Mutations in a nanobody against the small ribosomal subunit protein bS18

The site considered here poses a mixed chemical problem. On the small ribosomal subunit protein bS18 from Actinomycetes, a greasy stretch running from Met70 through Ala71, Leu72 and Leu73 to Pro74 lies among charged side chains: the acids Asp32 and Glu69, and the bases Lys29, Arg35 and Arg82. A binder has to cover the greasy surface while giving the charged and polar groups suitable partners. Val31, Tyr28 and Asn66 complete much of the surface. No binding was measured in this work; every structure and every effect described below was computed by a structure prediction model.

The target sequence was: MPSERRTRDRKPPRRFANPLGEADHVDYKDVDLLRRFLSEKGKIRSRRVTRITARQQRLVAAAVKNAREMALLPYPGPHSGR

The binder was a nanobody, a single antibody domain that contacts its target mainly through three loops, CDR1, CDR2 and CDR3. Its residues are numbered sequentially along the chain, not by an antibody scheme. The starting sequence was: EVQLVESGGGLVQPGGSLRLSCAASGRTFSILIMAWFRQAPGQEREFVAGINWKTGFPLYADSVRGRFTNSRDNSKNTLYLQMNSLRAEDTAVYYCAAITRYTYASGSIDKYFQYWGQGTLVTVSS

Backbone model:
Amino acid sequence: MPSERRTRDRKPPRRFANPLGEADHVDYKDVDLLRRFLSEKGKIRSRRVTRITARQQRLVAAAVKNAREMALLPYPGPHSGR
Amino acid sequence: EVQLVESGGGLVQPGGSLRLSCAASGRTFSILIMAWFRQAPGQEREFVAGINWKTGFPLYADSVRGRFTNSRDNSKNTLYLQMNSLRAEDTAVYYCAAITRYTYASGSIDKYFQYWGQGTLVTVSS
Repeated sequence: MPSERRTRDRKPPRRFANPLGEADHVDYKDVDLLRRFLSEKGKIRSRRVTRITARQQRLVAAAVKNAREMALLPYPGPHSGR
Repeated sequence: EVQLVESGGGLVQPGGSLRLSCAASGRTFSILIMAWFRQAPGQEREFVAGINWKTGFPLYADSVRGRFTNSRDNSKNTLYLQMNSLRAEDTAVYYCAAITRYTYASGSIDKYFQYWGQGTLVTVSS
């Protein structure tokens, strides 16, 4: 059965498209970009929030790990280096 | 209060090799990251290679991956850059840099580094 018209009519428009588009590489040195995928506590946001693909999520996670290893991003928790 | 001194630069032919050294002194216990940057005339300073000073975990710019090797000798507080398969575009002044504490910065990653050496010139020319 088709869903109710109110449910289908409330489907969000595509203006919340994937912010990475079709990118298949994420540079750990682009720290400004990486921060857009972190919460205020420094945790990587879920895909439901970021709207990127599962593959892109793994690329972001790897880049964030590298950036943290280089002291470019903090580890989660209380702010370090403040 | 951390001092960094680079050495090992010089003239080398394309395809050749060179090893740079960066000796750290002063409050070296505070060093978190050591890295190499380079700057060619008329260009922005660019990241080349970095190393987590505590773990030894290295990271490289894509342009040097597979050709350059970053390593450390913690007993001498010295960072090394082994540069193989050198190309004309590798010609630059190479700078050693250190992070001693995390700070927030925006833009290029060179702004995260608190201490810098004076640089050593590498010229790759036939």

In the starting model, CDR1 placed Ile33 against Met70 and Ala71 of the target. CDR2 contributed Asn52, hydrogen bonded to Glu69, and Leu59, which lay against Tyr28, Asn66 and Met70. CDR3 supplied most of the remaining contacts, spread from Asp32 to Pro74. Mutations were then tested in turn, each on the current lead, meaning the best design up to that point.

1. The first mutant carried Thr55Ser in CDR2. Thr55 made only marginal contact with the target's Glu69. In this binder, Thr55Ser was predicted to boost binding, and it was carried forward into the current lead. Ser55 touched Glu69 as lightly as Thr55 had. Elsewhere, binder Tyr112 gained contact with Val31, while Asn52 lost its hydrogen bond to the Glu69 side chain but kept the one to that residue's backbone. These small shifts do not clearly explain the gain.

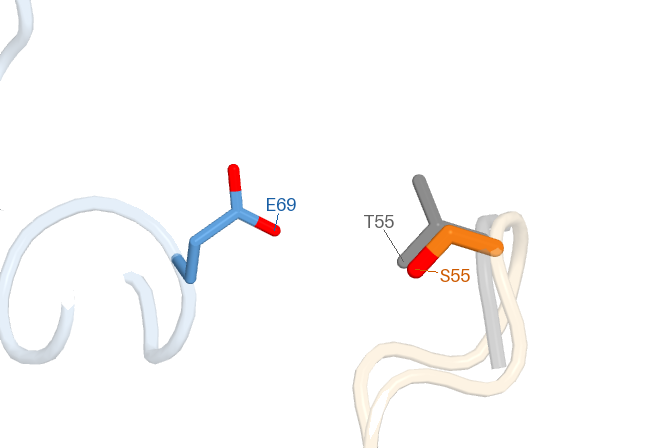
Close-up of Thr55Ser near target Glu69, with the old side chain in gray, the new one in orange and the target in blue. These views use one predicted model apiece and draw its polar contacts as dashes; a bond that most other predictions lack is treated as absent in the text.

2. The next mutant carried Ser106Ala in CDR3. The Ser106 side chain was hydrogen bonded to the target's Asp32. The Ser106Ala mutation was predicted to compromise affinity for the target severely, so the current lead was unchanged. The model found no dependable placement for the mutant, and its contacts could not be read. Alanine has no hydroxyl and cannot replace the hydrogen bond to the acid, which may have contributed.

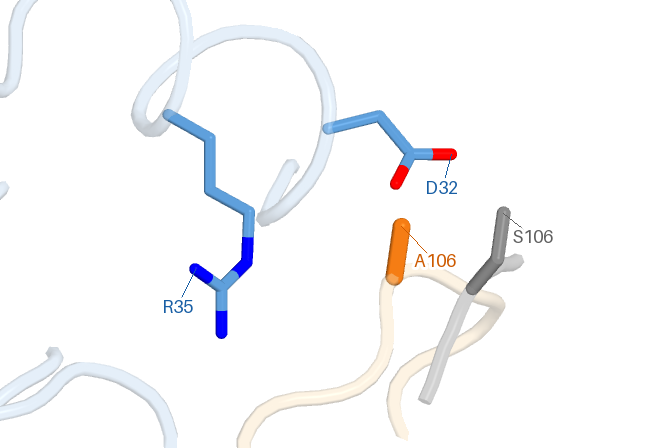
Close-up of Ser106Ala, with target residues Asp32 and Arg35 drawn.

3. Tyr102Leu, also in CDR3, was tested next. Tyr102 was hydrogen bonded to the target's Arg35 and its ring lay over Leu72, Leu73 and Pro74. On this binder, Tyr102Leu was predicted to bind the target far more loosely, and it was not kept. No reliable position emerged for the mutant. Leucine is greasy but has neither the aromatic ring nor the hydroxyl, so the likely cost was losing a side chain that served both the greasy and the polar parts of the site.

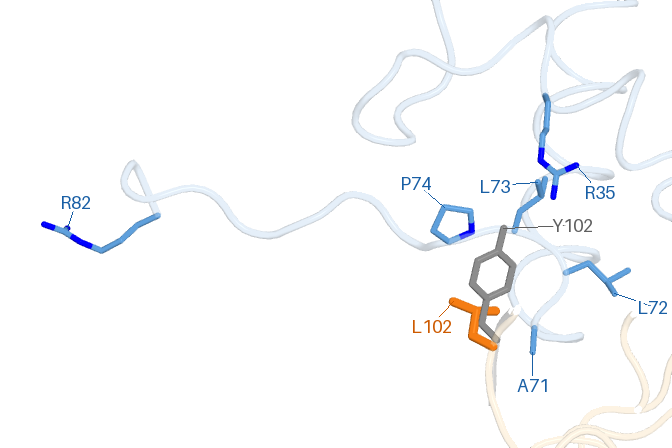
Close-up of Tyr102Leu, with target residues Arg35, Ala71, Leu72, Leu73, Pro74 and Arg82 drawn.

4. In CDR2, Phe57Thr replaced a large aromatic side chain with a small polar one. Phe57 only grazed the target's Asn66. When Phe57Thr was put into the binder, predicted affinity for the target held at about the same level. With no improvement, Phe57 was retained in the current lead. Thr57 had no lasting contact with the target. The probable reason is simply that Phe57 had contributed little that could be lost.

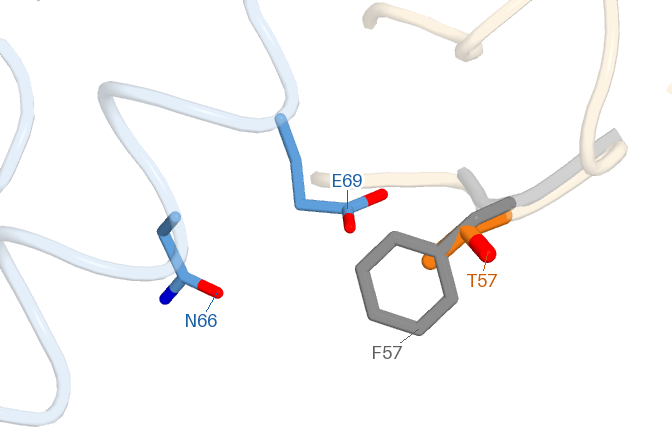
Close-up of Phe57Thr, with target residues Asn66 and Glu69 drawn.

5. Position 102 was revisited with Tyr102Ile. The tyrosine still joined a hydrogen bond to the target's Arg35 with contacts to Leu72, Leu73 and Pro74. With Tyr102Ile in place, the target was predicted to be engaged worse than by the current lead, which therefore kept its tyrosine. Ile102 rested on Ala71 alone. As with leucine, an aliphatic side chain could not supply the hydrogen bond, and here the contacts with the greasy stretch were visibly reduced as well.

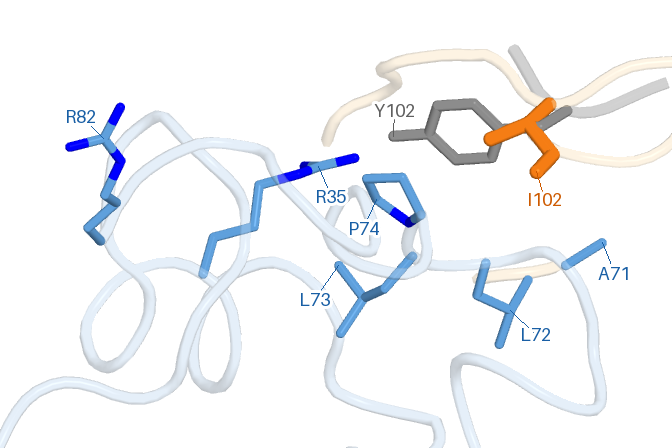
Close-up of Tyr102Ile, with target residues Arg35, Ala71, Leu72, Leu73, Pro74 and Arg82 drawn.

6. Leu59Ile, in CDR2, exchanged one greasy side chain for another of the same size. Leu59 lay against the target's Tyr28, Asn66 and Met70. With Leu59Ile installed, the nanobody was expected to prove a far inferior binder, and the mutation was dropped. The model gave no trustworthy placement from which to read new contacts. Because the two side chains match in size and greasiness, their different branching is the likelier cause, suggesting that shape matters at this position.

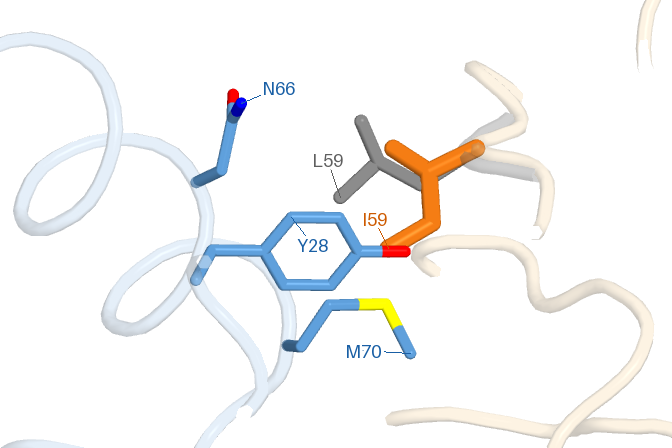
Close-up of Leu59Ile laid onto the earlier design's pose, with target residues Tyr28, Asn66 and Met70 drawn.

7. A double mutant combined Leu59Tyr in CDR2 with Ile109Phe in CDR3. Leu59 touched Tyr28, Asn66 and Met70 of the target, and Ile109 touched Lys29 and Leu72. In this binder, the pair was predicted to reduce binding greatly, and neither mutation was kept. Again no dependable arrangement was obtained. Both changes put a bulkier aromatic ring where an aliphatic side chain had been, so crowding is plausible, but the pair does not show which change did the harm.

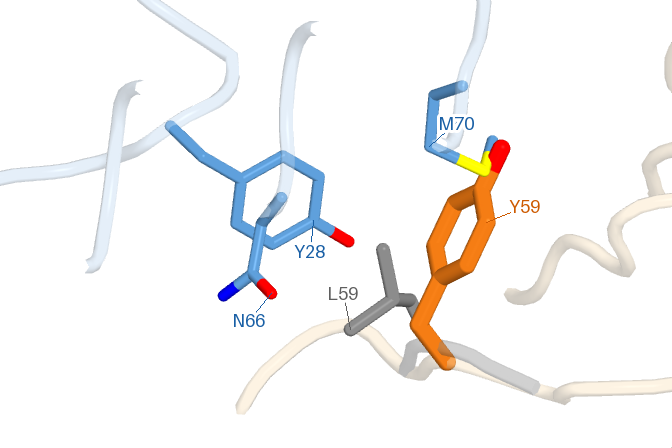
Close-up of Leu59Tyr laid onto the earlier design's pose, with target residues Tyr28, Asn66 and Met70 drawn.

8. Tyr112Gln was tested in CDR3. Tyr112 lay against the target's Val31 and Leu72 and was hydrogen bonded to Arg35. The Tyr112Gln mutation was predicted to compromise affinity for the target severely, and the current lead stayed as it was. The mutant's position could not be modelled with confidence. Glutamine can form hydrogen bonds, but it is polar and lacks a ring, so it is probably a poor substitute against Val31 and Leu72.

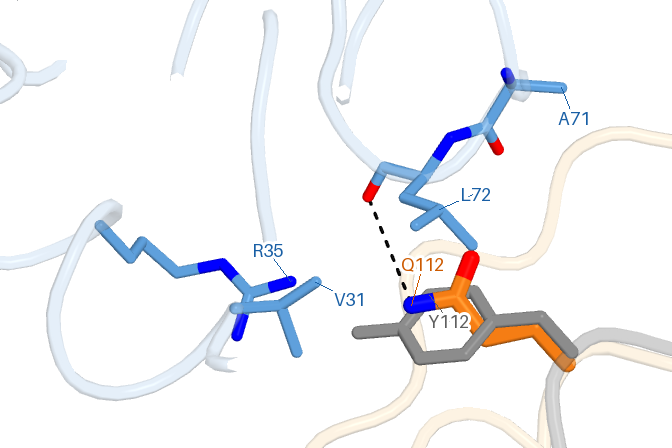
Close-up of Tyr112Gln, with target residues Val31, Arg35, Ala71 and Leu72 drawn.

9. Gly107Tyr placed a large aromatic side chain at a CDR3 position that had none. The backbone of Gly107 was hydrogen bonded to the target's Asp32. On this binder, Gly107Tyr was predicted to bind the target much more loosely, and glycine was retained. No settled placement was found, so the fate of the hydrogen bond is unknown. The added bulk was probably difficult to fit where the binder's backbone met the target.

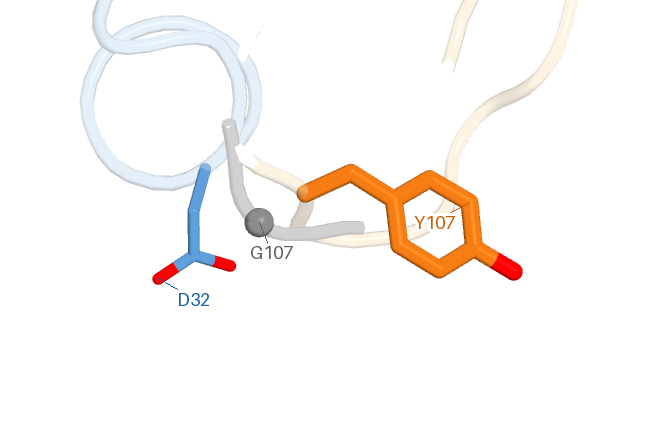
Close-up of Gly107Tyr, with target residue Asp32 drawn.

10. Asn52Asp, in CDR2, replaced a neutral side chain with a negatively charged one of similar size. The Asn52 side chain was hydrogen bonded to the backbone of the target's Glu69. When Asn52Asp was put into the binder, predicted affinity for the target fell steeply, and the current lead kept asparagine. The model offered no reliable pose for the mutant. Bringing a negative charge close to the acidic Glu69 would be expected to cause repulsion, the simplest explanation available.

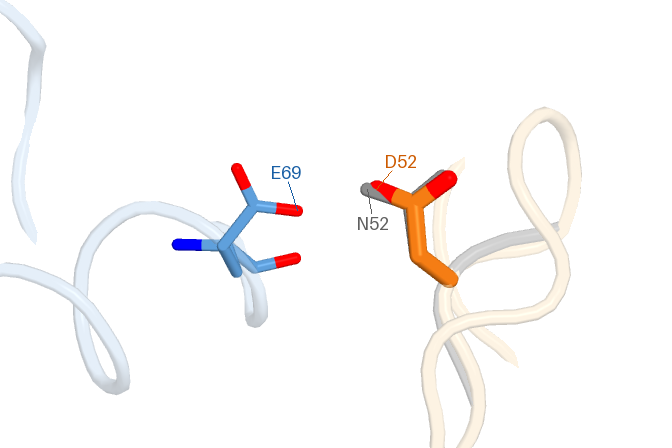
Close-up of Asn52Asp laid onto the earlier design's pose, with target residue Glu69 drawn.

11. Ile33Thr changed a greasy CDR1 side chain to a smaller one bearing a hydroxyl. Ile33 lay against Met70 and Ala71 of the target. With Ile33Thr in place, the target was predicted to be engaged better than by the current lead, and Thr33 was carried forward. Its side chain formed a hydrogen bond to the Met70 backbone while still touching Met70. Binder Leu32 now covered Ala71, and Asn52 regained its hydrogen bond to the Glu69 side chain. In exchange, Phe47 lost Met70 and Tyr102 lost its hydrogen bond to Arg35. The new polar contact probably helped.

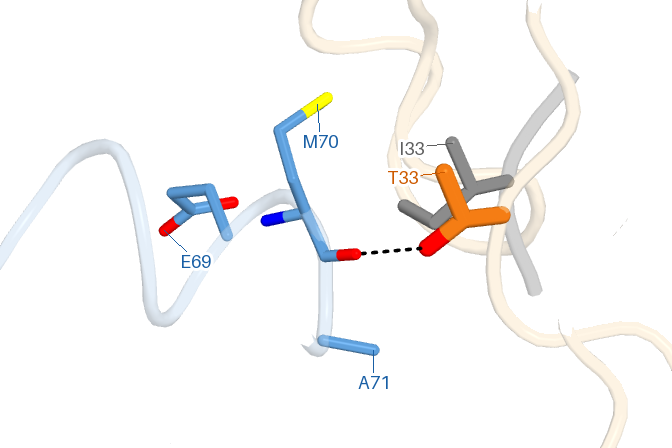
Close-up of Ile33Thr, with target residues Glu69, Met70 and Ala71 drawn.

12. Lys54Arg exchanged one positively charged CDR2 side chain for another. Lys54 had no lasting contact with the target. With Lys54Arg installed, the nanobody was expected to prove an equivalent binder, so lysine remained in the current lead. Arg54 likewise found no steady partner. Tyr102 recovered its hydrogen bond to the target's Arg35, but without a discernible overall benefit. The neutral outcome fits a conservative change at a position away from the contacts.

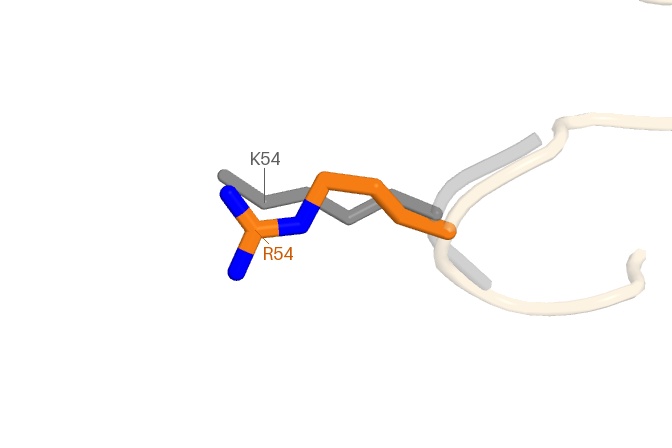
Close-up of Lys54Arg, with no target residue close enough to be drawn.

13. A second double mutant joined Ile99Thr and Ser106Arg, both in CDR3. Ile99 covered the target's Ala71, and the Ser106 side chain was hydrogen bonded to Asp32. In this binder, the pair was predicted to reduce binding, and neither mutation was kept. Thr99 only brushed Ala71, and Arg106 made no more than slight contact with Asp32 despite its opposite charge. Weaker cover over Ala71 and the lost hydrogen bond may both have mattered, but the two effects cannot be separated.

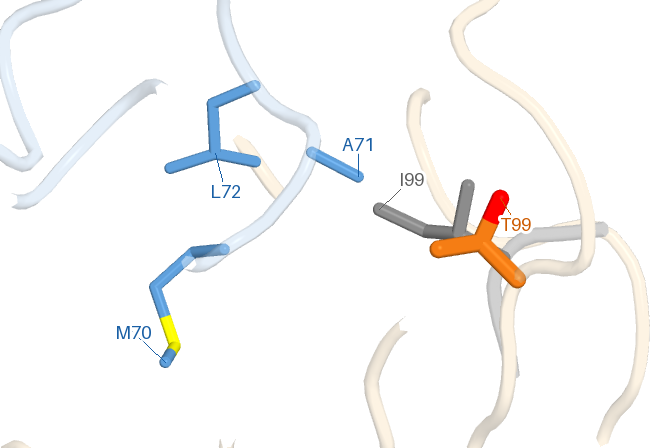
Close-up of Ile99Thr, with target residues Met70, Ala71 and Leu72 drawn.

14. Ser106Ala was tested again, now alongside Ser55 and Thr33. Ser106 was still hydrogen bonded to the target's Asp32. This time the Ser106Ala mutation was predicted to spare affinity for the target, with a result about equal to that of the current lead, which kept serine. Ala106 lay near Asp32 with only slight contact, and Phe47 regained Met70. The hydrogen bond therefore seemed dispensable in this background. The contacts do not explain why the same change had appeared so costly before Thr33 was present.

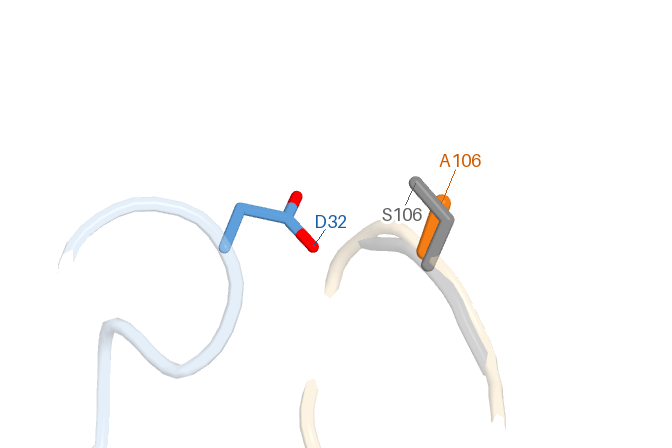
Close-up of Ser106Ala in the later background, with target residue Asp32 drawn.

15. Leu59Val shortened the greasy side chain in CDR2. Leu59 touched the target's Tyr28, Asn66 and Met70. On this binder, Leu59Val was predicted to bind the target more loosely, and leucine was retained. Val59 kept Tyr28 and Met70 but no longer reached Asn66. Phe47 gained contact with Met70, while Tyr102 exchanged Leu72 for Ala71. The smaller side chain probably covered too little of the surface, and the gains elsewhere did not compensate.

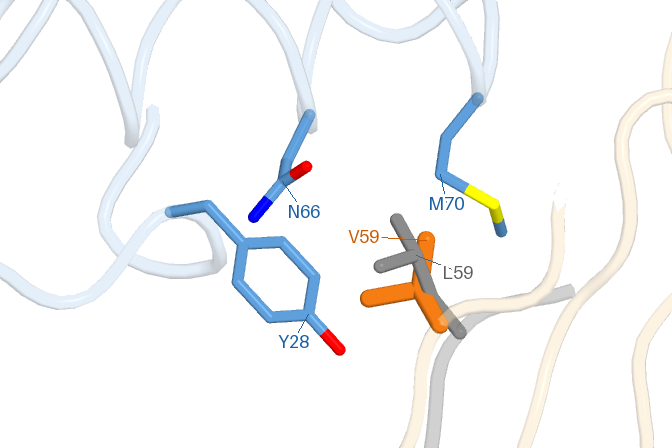
Close-up of Leu59Val, with target residues Tyr28, Asn66 and Met70 drawn.

16. The next mutant combined Leu32Gln in CDR1 with Tyr104Arg in CDR3. Leu32 covered the target's Ala71, and Tyr104 lay against Arg35. When Leu32Gln and Tyr104Arg were put into the binder, predicted affinity for the target rose, and both were carried forward. Gln32 barely met Ala71. Arg104 still lay along Arg35, although its positive charge sat near those of Arg35 and Arg82, normally an unfavorable arrangement. The Tyr102 side chain gained a hydrogen bond to the Arg82 backbone, while Ser106 lost its bond to Asp32. The new Tyr102 contact may have helped, but credit cannot be divided between the two mutations.

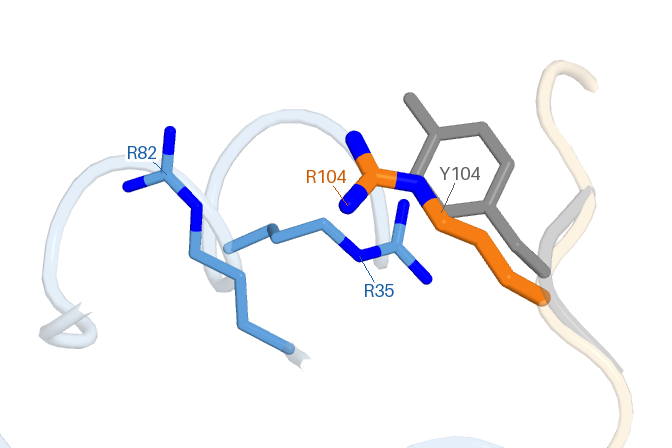
Close-up of Tyr104Arg, with target residues Arg35 and Arg82 drawn.

17. Tyr112Leu kept a greasy side chain in CDR3 but removed the ring and hydroxyl. Tyr112 touched the target's Val31 and Leu72 and was hydrogen bonded to Arg35. With Tyr112Leu in place, the target was predicted to be engaged worse than by the current lead, so tyrosine stayed. Leu112 held on to Leu72 only. Arg104 gained a hydrogen bond to the Arg82 backbone and Ile109 reached Val31, but these did not make up the difference. Leucine's inability to hydrogen bond with Arg35 is a likely part of the cost.

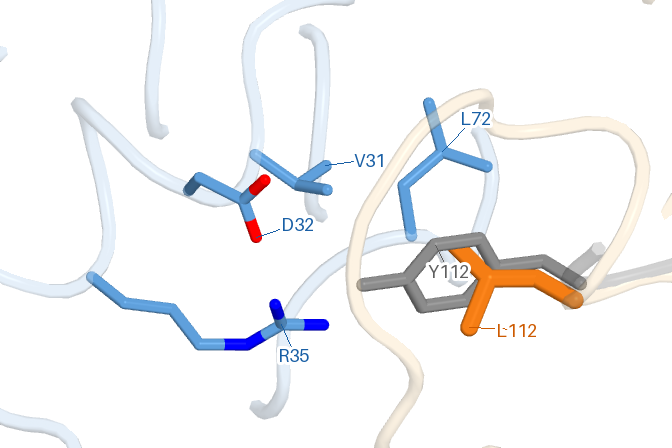
Close-up of Tyr112Leu, with target residues Val31, Asp32, Arg35 and Leu72 drawn.

18. Thr33Phe introduced a large aromatic side chain in CDR1. Thr33 was hydrogen bonded to the Met70 backbone and also touched the Met70 side chain. With Thr33Phe installed, the nanobody was expected to prove a far inferior binder, and threonine was retained. Phe33 lay against Glu69 and Met70 but could not form the hydrogen bond. Tyr102 also lost its hydrogen bond to the Arg82 backbone, and Arg104 moved out of range of Arg82. A bulky, nonpolar ring was probably a poor match for this partly polar spot.

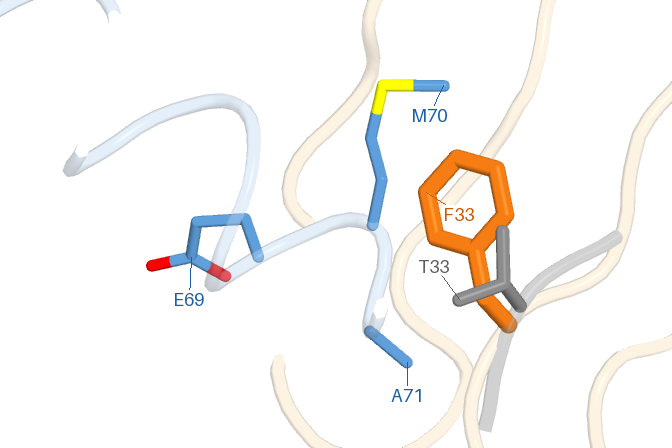
Close-up of Thr33Phe, with target residues Glu69, Met70 and Ala71 drawn.

19. Another double mutant carried Tyr102Lys and Tyr112Glu in CDR3. Tyr102 was hydrogen bonded to Arg35 and to the Arg82 backbone and covered Leu72, Leu73 and Pro74. Tyr112 touched Val31 and Leu72 and was hydrogen bonded to Arg35. In this binder, the pair was predicted to reduce binding greatly, and the current lead was unchanged. No dependable placement was found. Two charged side chains had replaced two rings over a largely greasy surface, and Lys102 added positive charge near Arg35 and Arg82. Their separate effects remain unknown.

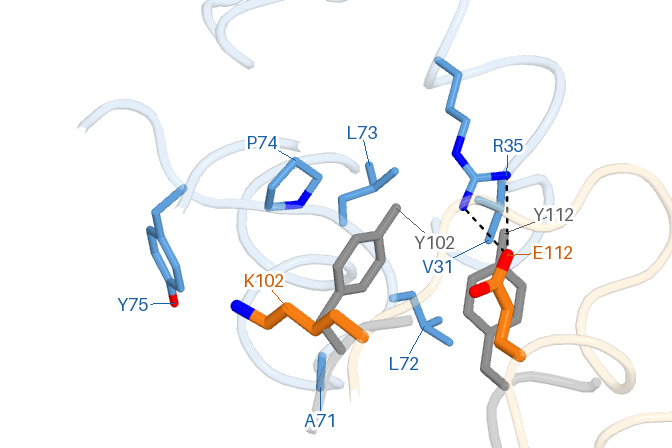
Close-up of Tyr102Lys and Tyr112Glu, with target residues Val31, Arg35, Ala71, Leu72, Leu73, Pro74 and Tyr75 drawn.

The best design overall was therefore the mutant carrying Leu32Gln, Ile33Thr, Thr55Ser and Tyr104Arg together. It was predicted to bind far better than the starting nanobody, and its interface was modelled with confidence. Its sequence was: EVQLVESGGGLVQPGGSLRLSCAASGRTFSIQTMAWFRQAPGQEREFVAGINWKSGFPLYADSVRGRFTNSRDNSKNTLYLQMNSLRAEDTAVYYCAAITRYTRASGSIDKYFQYWGQGTLVTVSS

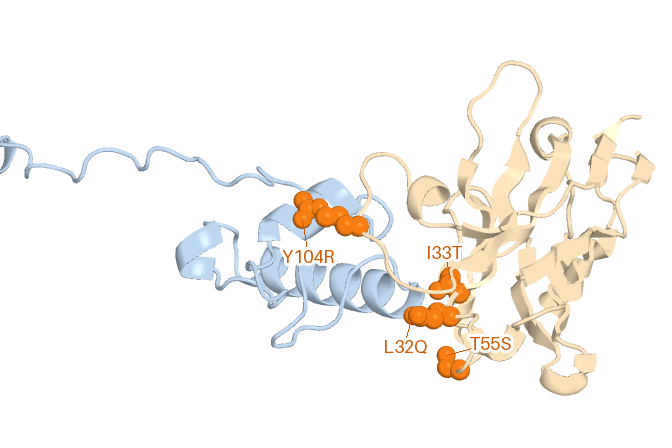
The whole final complex, with the target in pale blue, the binder in pale orange and the side chains that differ from the start shown as orange spheres.

Taken together, the predictions favored a binder that covers the greasy stretch from Met70 to Pro74 while still satisfying the polar groups around it. Tyrosines at binder positions 102 and 112 carried much of this load. Each combined a ring over greasy target residues with a hydrogen bond to Arg35, and every replacement tried at either position was predicted to be worse, whether aliphatic, polar or charged.

Position 59 favored leucine. Isoleucine and valine both did worse, so greasiness alone was not enough; tyrosine failed too, but only alongside a second mutation. Position 33 favored a small side chain able to hydrogen bond to the Met70 backbone, with threonine preferred over both isoleucine and phenylalanine. Position 52 favored neutral asparagine beside Glu69, where aspartate was sharply unfavorable. Position 107 favored glycine over tyrosine, the only alternative tried.

Other lessons are less certain. Serine at 106 seemed important in one background and dispensable in another. Isoleucines at 99 and 109 touched greasy target residues, but each was changed only as part of a pair. Glutamine at 32 and arginine at 104 were favorable together, with their separate contributions unresolved, and the benefit of serine at 55 has no clear explanation in the contacts. Positions 54 and 57 tolerated the single changes tested.

For a new binder to this site, the predictions favor keeping the two tyrosines, the leucine at 59 and the small polar residue at 33. They advise against adding negative charge beside Glu69, bulk at position 107, or aliphatic replacements for the tyrosines that reach Arg35.